# Fitting a nanobody to a ParE-like toxin domain

The site on this bacterial ParE-like toxin domain-containing protein poses a mixed chemical problem. Arginines and lysines lie among polar and hydrophobic groups on its helices and strands, and a binder must compensate for the water it strips from them.

Target sequence: MHLEATQTFIRRYKKLPSDIQDRAKKALELLQSNPGHPSLGHKKMAGQRDIFDLRVSQNYRITYQKIGTTAYLRKIGTHNLLRYP

Starting nanobody: QVQLVQSGGGLVQAGGSLRLSCAASVRSSIIYDMGWYRQAPGKQRELVADIGSGGNTDYADSGKGRFTISRDNAKNTVYLQMNRLKPEDTAVYYCHALGRRGTLEEAWGQGTQVTVSS

Computed backbone of the complex, before any changes:
Amino acid sequence: MHLEATQTFIRRYKKLPSDIQDRAKKALELLQSNPGHPSLGHKKMAGQRDIFDLRVSQNYRITYQKIGTTAYLRKIGTHNLLRYP
Amino acid sequence: QVQLVQSGGGLVQAGGSLRLSCAASVRSSIIYDMGWYRQAPGKQRELVADIGSGGNTDYADSGKGRFTISRDNAKNTVYLQMNRLKPEDTAVYYCHALGRRGTLEEAWGQGTQVTVSS
């Protein structure tokens, strides 16, 4: 799976504490190599086509849009981001 | 696909004000975030301000307290009011939007030059 990042994702990622950035890097590496891994908590979001969330930590999520074999990283943040994924 | 059309910009004296506008040309797209980035010669494009569809704002430190972002969701339009402009604010300003459709919906405006003379 290929990853592309939107400017919204990059901006929000850069504002995170360094430990959350590191966890996000590990989660994204796992998404690329083993997208079915249970630790990702990989779920399609209800009411959205092709938008998924994945777990970075207990409190942090990434949202992405899957188009073909590419995951377009949309946002990273606390669970509240799921209101506007 | 989302098209962003910018207006505003131009030459202004230091201490002056400008208002930038950016309209999204879509009927059925959901646009979650809109905002402004700028790029000065020889520098990387940087955030100026961002506003979500729910109204939450994010400002870069360089313009904090001088710049105000606002949004009219009915018109899919974002505005940047820039007050007390400094020569350091001279750059090309780009509108940015993150939306949702069956294809990637990250869009950029054409860019507008803002020049602040001392």
């Amino acid at each position: 799976m290929h990853l592309e990042a939107t400017q919204t994702f990059i901006r929000r990622y850069k504002k995170l504490p360094s430990d959350i950035q590191d966890r996000a890097k590990k989660a994204l590496e796992l998404l690329q190599s083993n997208p079915g891994h249970p630790s990702l908590g990989h779920k399609k979001m209800a009411g959205q086509r092709d938008i998924f969330d994945l777990r970075v930590s207990q409190n942090y999520r990434i949202t992405y849009q899957k188009i073909g074999t590419t995951a377009y990283l949309r946002k990273i943040g606390t669970h509240n981001l799921l209101r506007y994924p | 696909q989302v098209q962003l059309v910018q207006s505003g910009g131009g030459l202004v004296q230091a201490g002056g004000s400008l208002r930038l506008s950016c309209a999204a040309s879509v009927r059925s797209s959901i646009i979650y975030d809109m905002g402004w980035y700028r790029q000065a010669p020889g520098k990387q494009r940087e955030l100026v301000a961002d506003i979500g569809s729910g109204g939450n704002t994010d400002y870069a430190d360089s313009g904090k307290g001088r710049f105000t972002i606002s949004r009219d969701n009915a018109k899919n339009t974002v505005y940047l009011q820039m007050n007390r402009l400094k020569p350091e604010d001279t750059a090309v300003y780009y509108c940015h939007a993150l939306g949702r459709r069956g294809t990637l919906e990250e869009a950029w405006g054409q860019g507008t030059q803002v020049t602040v003379s001392s």

All structures and binding changes here came from a computational model's assessment of predicted complexes, and none was measured. Each variant was compared with its parent, the best design up to that point. Mutations were always in the nanobody, and numbering runs sequentially along each chain rather than following an antibody scheme.

## Y32F/R100K

In CDR1, Tyr32 hydrogen-bonded to target Gln48 and lay against Arg74 and Pro85. In CDR3, Arg100 also bonded to target Gln48 and touched Ile51. With phenylalanine and lysine in their places, predicted affinity decreased. No reliable pose emerged, so weakened bonding to Gln48 was only a possible cause.

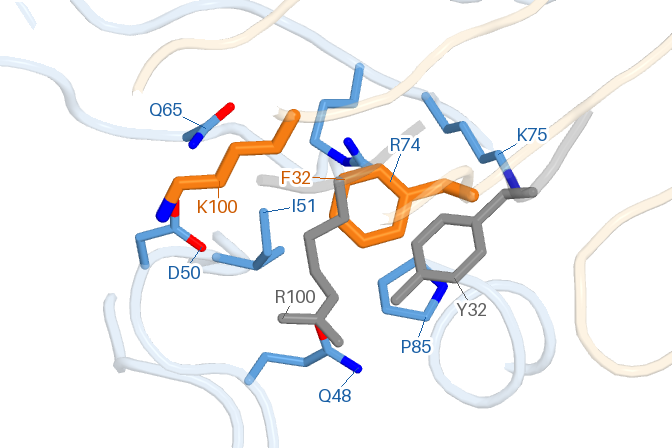
Y32F/R100K near target Gln48, Ile51, Arg74 and Pro85, with old side chains gray, new ones orange and target residues blue. In every panel, a dashed line is a polar contact in that particular model; only those that persist from model to model count as bonds in the text.

## Y32V/D33Q

Valine replaced the Tyr32 ring beside target Arg74 and Pro85, while glutamine replaced Asp33, which formed salt bridges with target Arg12 and Lys75. Predicted affinity fell, and the geometry was uncertain. Neutralizing an acid between basic residues plausibly contributed.

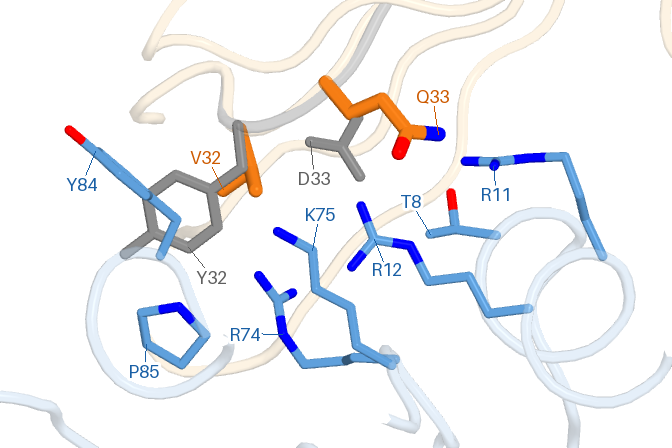
Y32V/D33Q laid onto the parent's pose, near target Arg12, Arg74 and Lys75.

## D58E/R100S

This variant lengthened Asp58, the CDR2 partner of target Arg11 and Lys15, and shortened Arg100 beside target Gln48 and Ile51. Predicted affinity was essentially unchanged, and the parent stayed. Glu58 kept the salt bridges, whereas Ser100 made no lasting contact, suggesting that the arginine was dispensable unless the mutations offset each other.

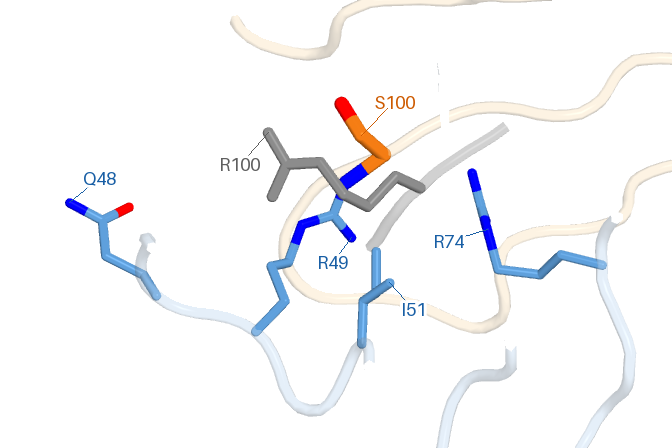
R100S near target Gln48, Ile51 and Arg74.

## Y32K/T103M

Tyr32, next to target Arg74, became lysine, and Thr103, which grazed target Gln65 and Ile67 from CDR3, became methionine. The pair lowered predicted affinity. The complex could not be modelled reliably, though repulsion between Lys32 and the basic target surface was a reasonable suspicion.

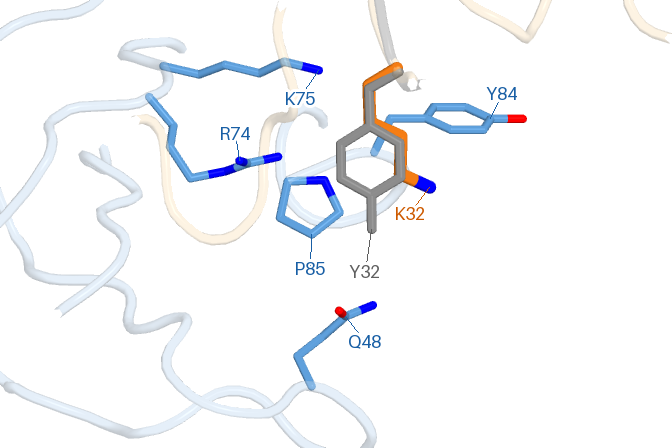
Y32K laid onto the parent's pose, near target Arg74, Lys75 and Pro85.

## D33E/L98G

Asp33, paired with target Arg12 and Lys75, was lengthened. Leu98 in CDR3 lost the side chain that rested on target Thr6, Thr8, Arg74 and Lys75. A decrease in predicted affinity followed, without a dependable structure. Glycine may have left a cavity, but its effect was not separated from that of Glu33.

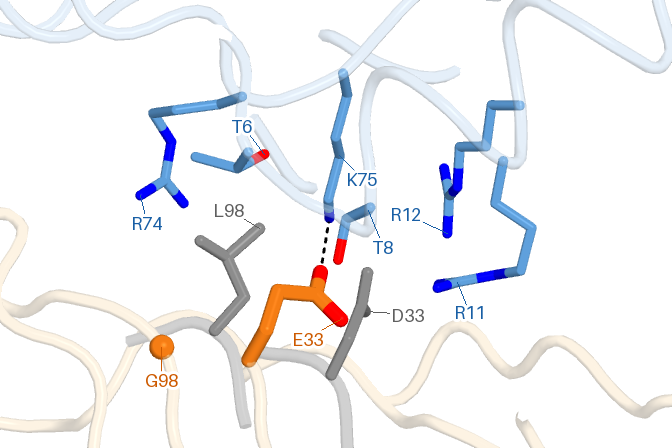
D33E/L98G near target Thr6, Thr8, Arg12 and Lys75.

## R101G/E105I

In CDR3, glycine replaced Arg101, which only brushed target Gln65, and isoleucine replaced Glu105, which had no steady partner. Predicted affinity increased greatly, and this variant became the parent.

Ile105 settled against Gln65, Ile67 and Tyr72 on the target's strands, while Gly101 made no persistent contact. Covering that largely nonpolar patch with a branched hydrocarbon probably helped. Removing a positive charge near a basic target may have helped too.

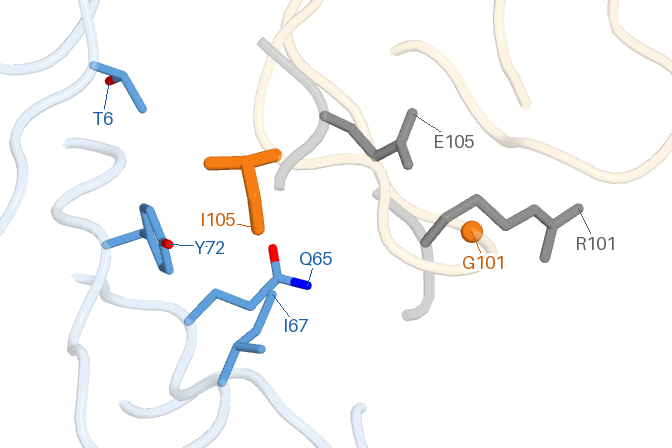
R101G/E105I near target Gln65, Ile67 and Tyr72.

## L104V/I105V

Valines replaced Leu104, in slight contact with target Gln65 and Arg74, and Ile105 on the strand patch. Predicted affinity held about level, so neither was kept. Val104 made a backbone hydrogen bond to target Gln65, and Val105 still reached Gln65 and Tyr72, though not Ile67. A smaller hydrophobic residue seemed tolerable.

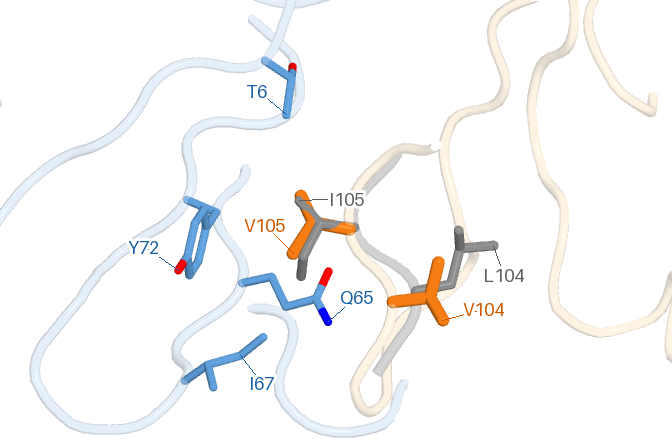
L104V/I105V near target Gln65, Ile67 and Tyr72.

## G99W/E106S

Gly99, whose backbone bonded to target Arg74, became tryptophan. Glu106, which touched target Thr6 and bonded to the Gln7 backbone, became serine. Predicted affinity dropped sharply. No trustworthy pose was found, but a bulky ring may have crowded the close approach of CDR3.

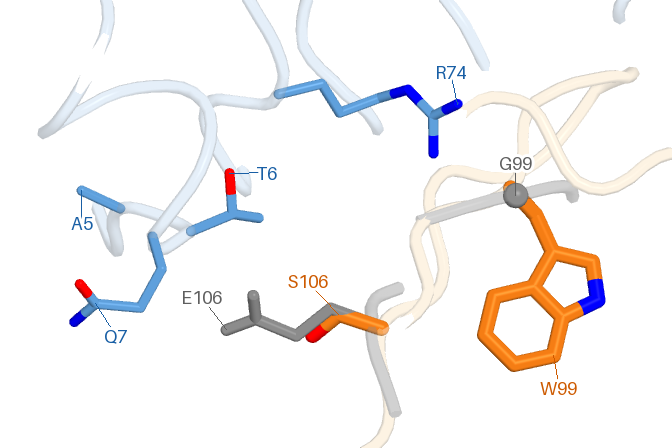
G99W/E106S laid onto the parent's pose, near target Thr6, Gln7 and Arg74.

## Y32F/D33S

Tyr32, now against target Tyr84 and Pro85, lost its hydroxyl, and serine replaced Asp33 opposite target Arg12 and Lys75. The result was a large decrease in predicted affinity, with contacts unresolved. Every variant altering Asp33 had fared poorly, hinting that this short acid mattered, although it was never changed alone.

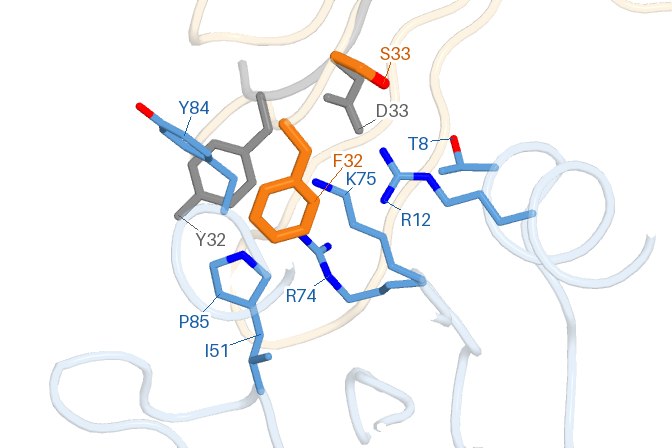
Y32F/D33S laid onto the parent's pose, near target Arg12, Lys75 and Tyr84.

## Y32D/R100K/G102R

Aspartate replaced Tyr32 beside target Tyr84 and Pro85, lysine replaced Arg100 beside target Gln48 and Ile51, and arginine replaced the unengaged Gly102 in CDR3. Predicted affinity rose, and all three mutations were carried forward.

Asp32 formed salt bridges with target Arg74 and Lys75, and Arg102 formed one with the target's Asp50. Lys100 only skimmed the surface. Better charge matching probably outweighed the lost packing, though no single mutation could be credited.

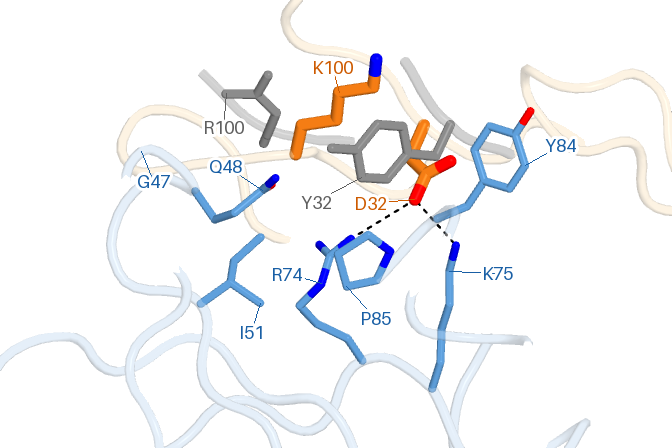
Y32D/R100K near target Gln48, Ile51, Arg74 and Lys75.

## K100R/I105E

Lys100, loosely touching target Gln48, Ile51 and Arg74, and Ile105, on the strand patch, both reverted to their starting residues. This reduced predicted affinity. Glu105 lost hold of the patch, Arg100 pressed on target Ile51 and the like-charged Arg74, and Asp32 lost its bridge to target Lys75. Poorer hydrophobic burial and repulsion were both plausible causes.

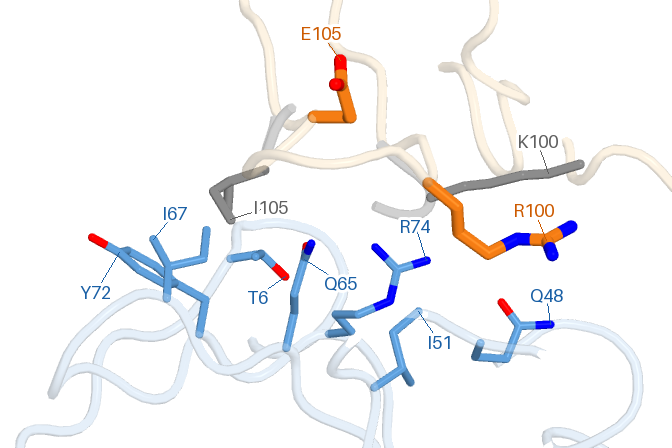
K100R/I105E near target Ile51, Ile67, Tyr72 and Arg74.

## D32E/D58I/G101K

Asp32, bridging target Arg74 and Lys75, became glutamate, and Asp58, bridging target Arg11 and Lys15, became isoleucine. Gly101, now bonded through its backbone to target Gln65, became lysine. Predicted affinity declined. Glu32 lay against target Tyr84 instead, while Ile58 and Lys101 made only glancing contacts. The missing salt bridges and hydrogen bond likely explained the loss. At position 32, keeping the charge had not kept the partners.

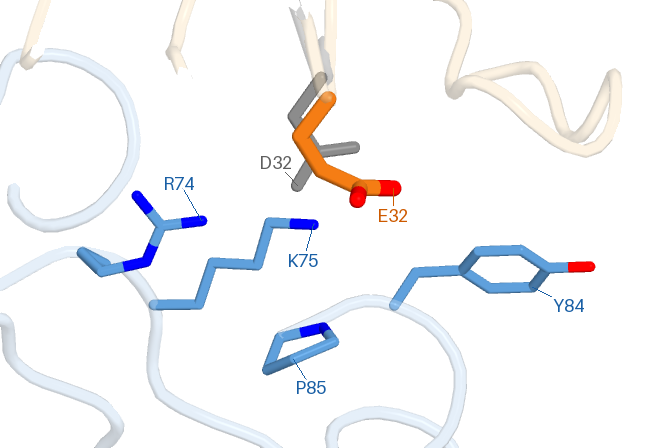
D32E near target Arg74, Lys75 and Tyr84.

## K100A/E106N

Alanine replaced Lys100 at the edge of target Gln48, Ile51 and Arg74, and asparagine replaced Glu106 at target Thr6 and Gln7. Predicted affinity went down. Ala100 touched target Arg49, Asn106 preserved the old interactions, and Ile105 slipped off target Ile67. These modest shifts did not clearly explain the result.

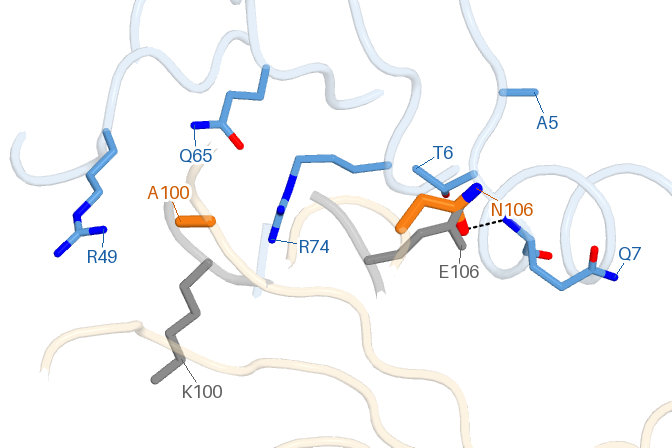
K100A/E106N near target Thr6, Gln7 and Arg49.

## S53F/I105T

Ser53 in CDR2, scarcely reaching target Tyr84, became phenylalanine, while Ile105 on the strand patch became threonine. Together they decreased predicted affinity. Phe53 gained packing against Tyr84, but Thr105 retained only target Gln65. Threonine resembles valine in shape, so its hydroxyl may have been what suited the patch poorly.

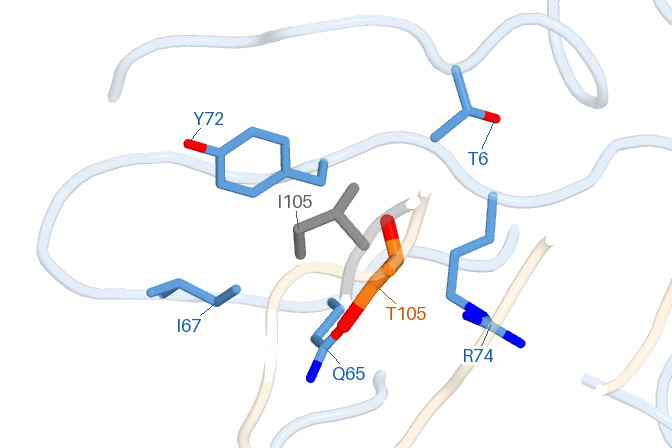
I105T near target Gln65, Ile67 and Tyr72.

## D50I/H96K/L98F

The nanobody's own Asp50, in CDR2 and salt-bridged to target Arg11, became isoleucine. His96, against target Gln7, became lysine, and Leu98, against target Thr6, Thr8, Arg74 and Lys75, became phenylalanine. Predicted affinity fell steeply, leaving no credible pose. A lost charge pair, an added positive charge or crowding could each have contributed.

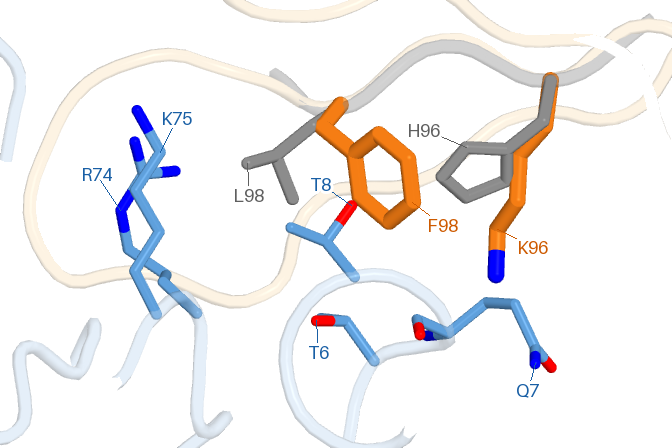
H96K/L98F laid onto the parent's pose, near target Thr6, Gln7, Thr8 and Lys75.

## L98T/G99D/R102N

Threonine replaced Leu98 at that same site, aspartate replaced Gly99 at target Arg74, and asparagine replaced Arg102 opposite target Asp50. The decrease in predicted affinity was large, and the new contacts could not be assigned. As with earlier changes at 98 and 99, the loop may have lost a close fit.

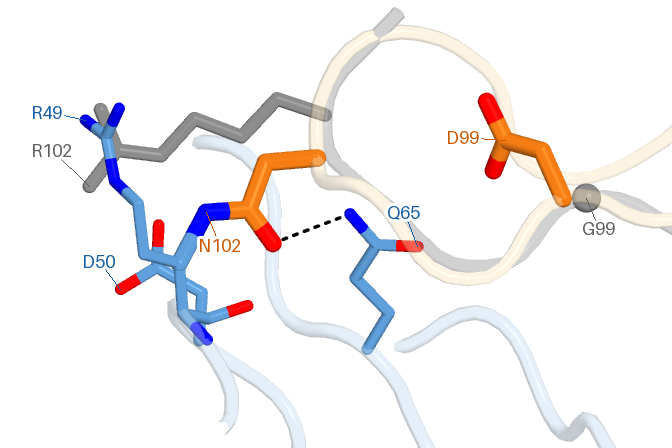
G99D/R102N near target Arg49, Asp50 and Gln65.

## S29F/D58E

Ser29 in CDR1, with no stable target contact, became phenylalanine, and Asp58, paired with target Arg11 and Lys15, became glutamate. Predicted affinity increased, and both mutations were kept.

Phe29 remained unengaged, and Glu58 held the same salt bridges. Elsewhere, Tyr37 gained packing on target Arg11, and Lys100 met target Ile51 while nearing the like-charged Arg74. Nanobody Asp32, Asp33 and Ile105 lost their links to target Lys75, Arg12 and Ile67, respectively. This mixed picture left the gain unexplained, especially as D58E/R100S had made little difference.

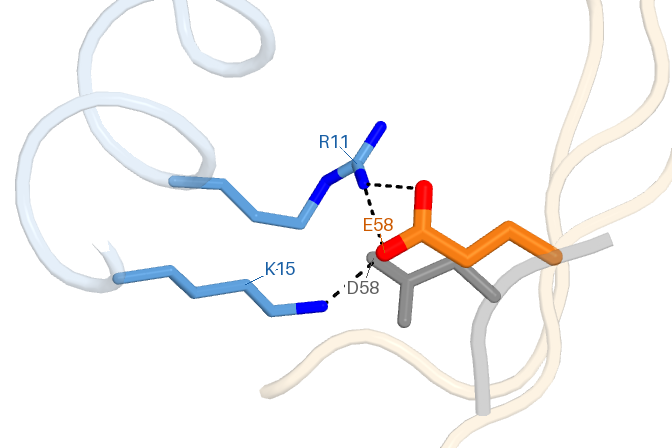
D58E near target Arg11 and Lys15.

## S29F/Y32D/D58E/R100K/R101G/G102R/E105I

The best design overall combined these mutations. Its predicted affinity was far higher than that of the starting nanobody, and its interface was modelled with confidence.

Final nanobody: QVQLVQSGGGLVQAGGSLRLSCAASVRSFIIDDMGWYRQAPGKQRELVADIGSGGNTEYADSGKGRFTISRDNAKNTVYLQMNRLKPEDTAVYYCHALGKGRTLIEAWGQGTQVTVSS

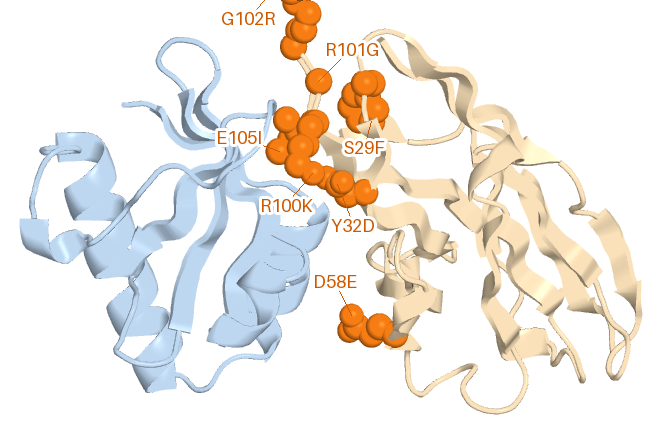
The final complex, with the target pale blue, the nanobody pale orange and side chains that differ from the start as orange spheres.

## What this target wants from a binder

The predictions favored acids facing the target's basic residues: Asp32 at Arg74, Asp33 at Lys75, Asp50 at Arg11, and either acid at 58 between Arg11 and Lys15. Framework residues supported them, with Tyr37 and Leu47 against target Arg11, and Tyr37 and Trp108 against target Gln7.

In CDR3, the favored designs had leucine at 98, glycine at 99, glutamate at 106 and a hydrophobic isoleucine or valine at 105 over target Gln65 and Tyr72. An added positive charge appeared useful where it found an acid, as Arg102 did on introduction, although that bridge was not among the final contacts.

The predictions disfavored replacing Asp33, neutralizing the CDR2 acids, lysine or glutamate at 32, resizing 98 or 99, and polar residues at 105. Because every variant combined mutations, each of these preferences remains an inference.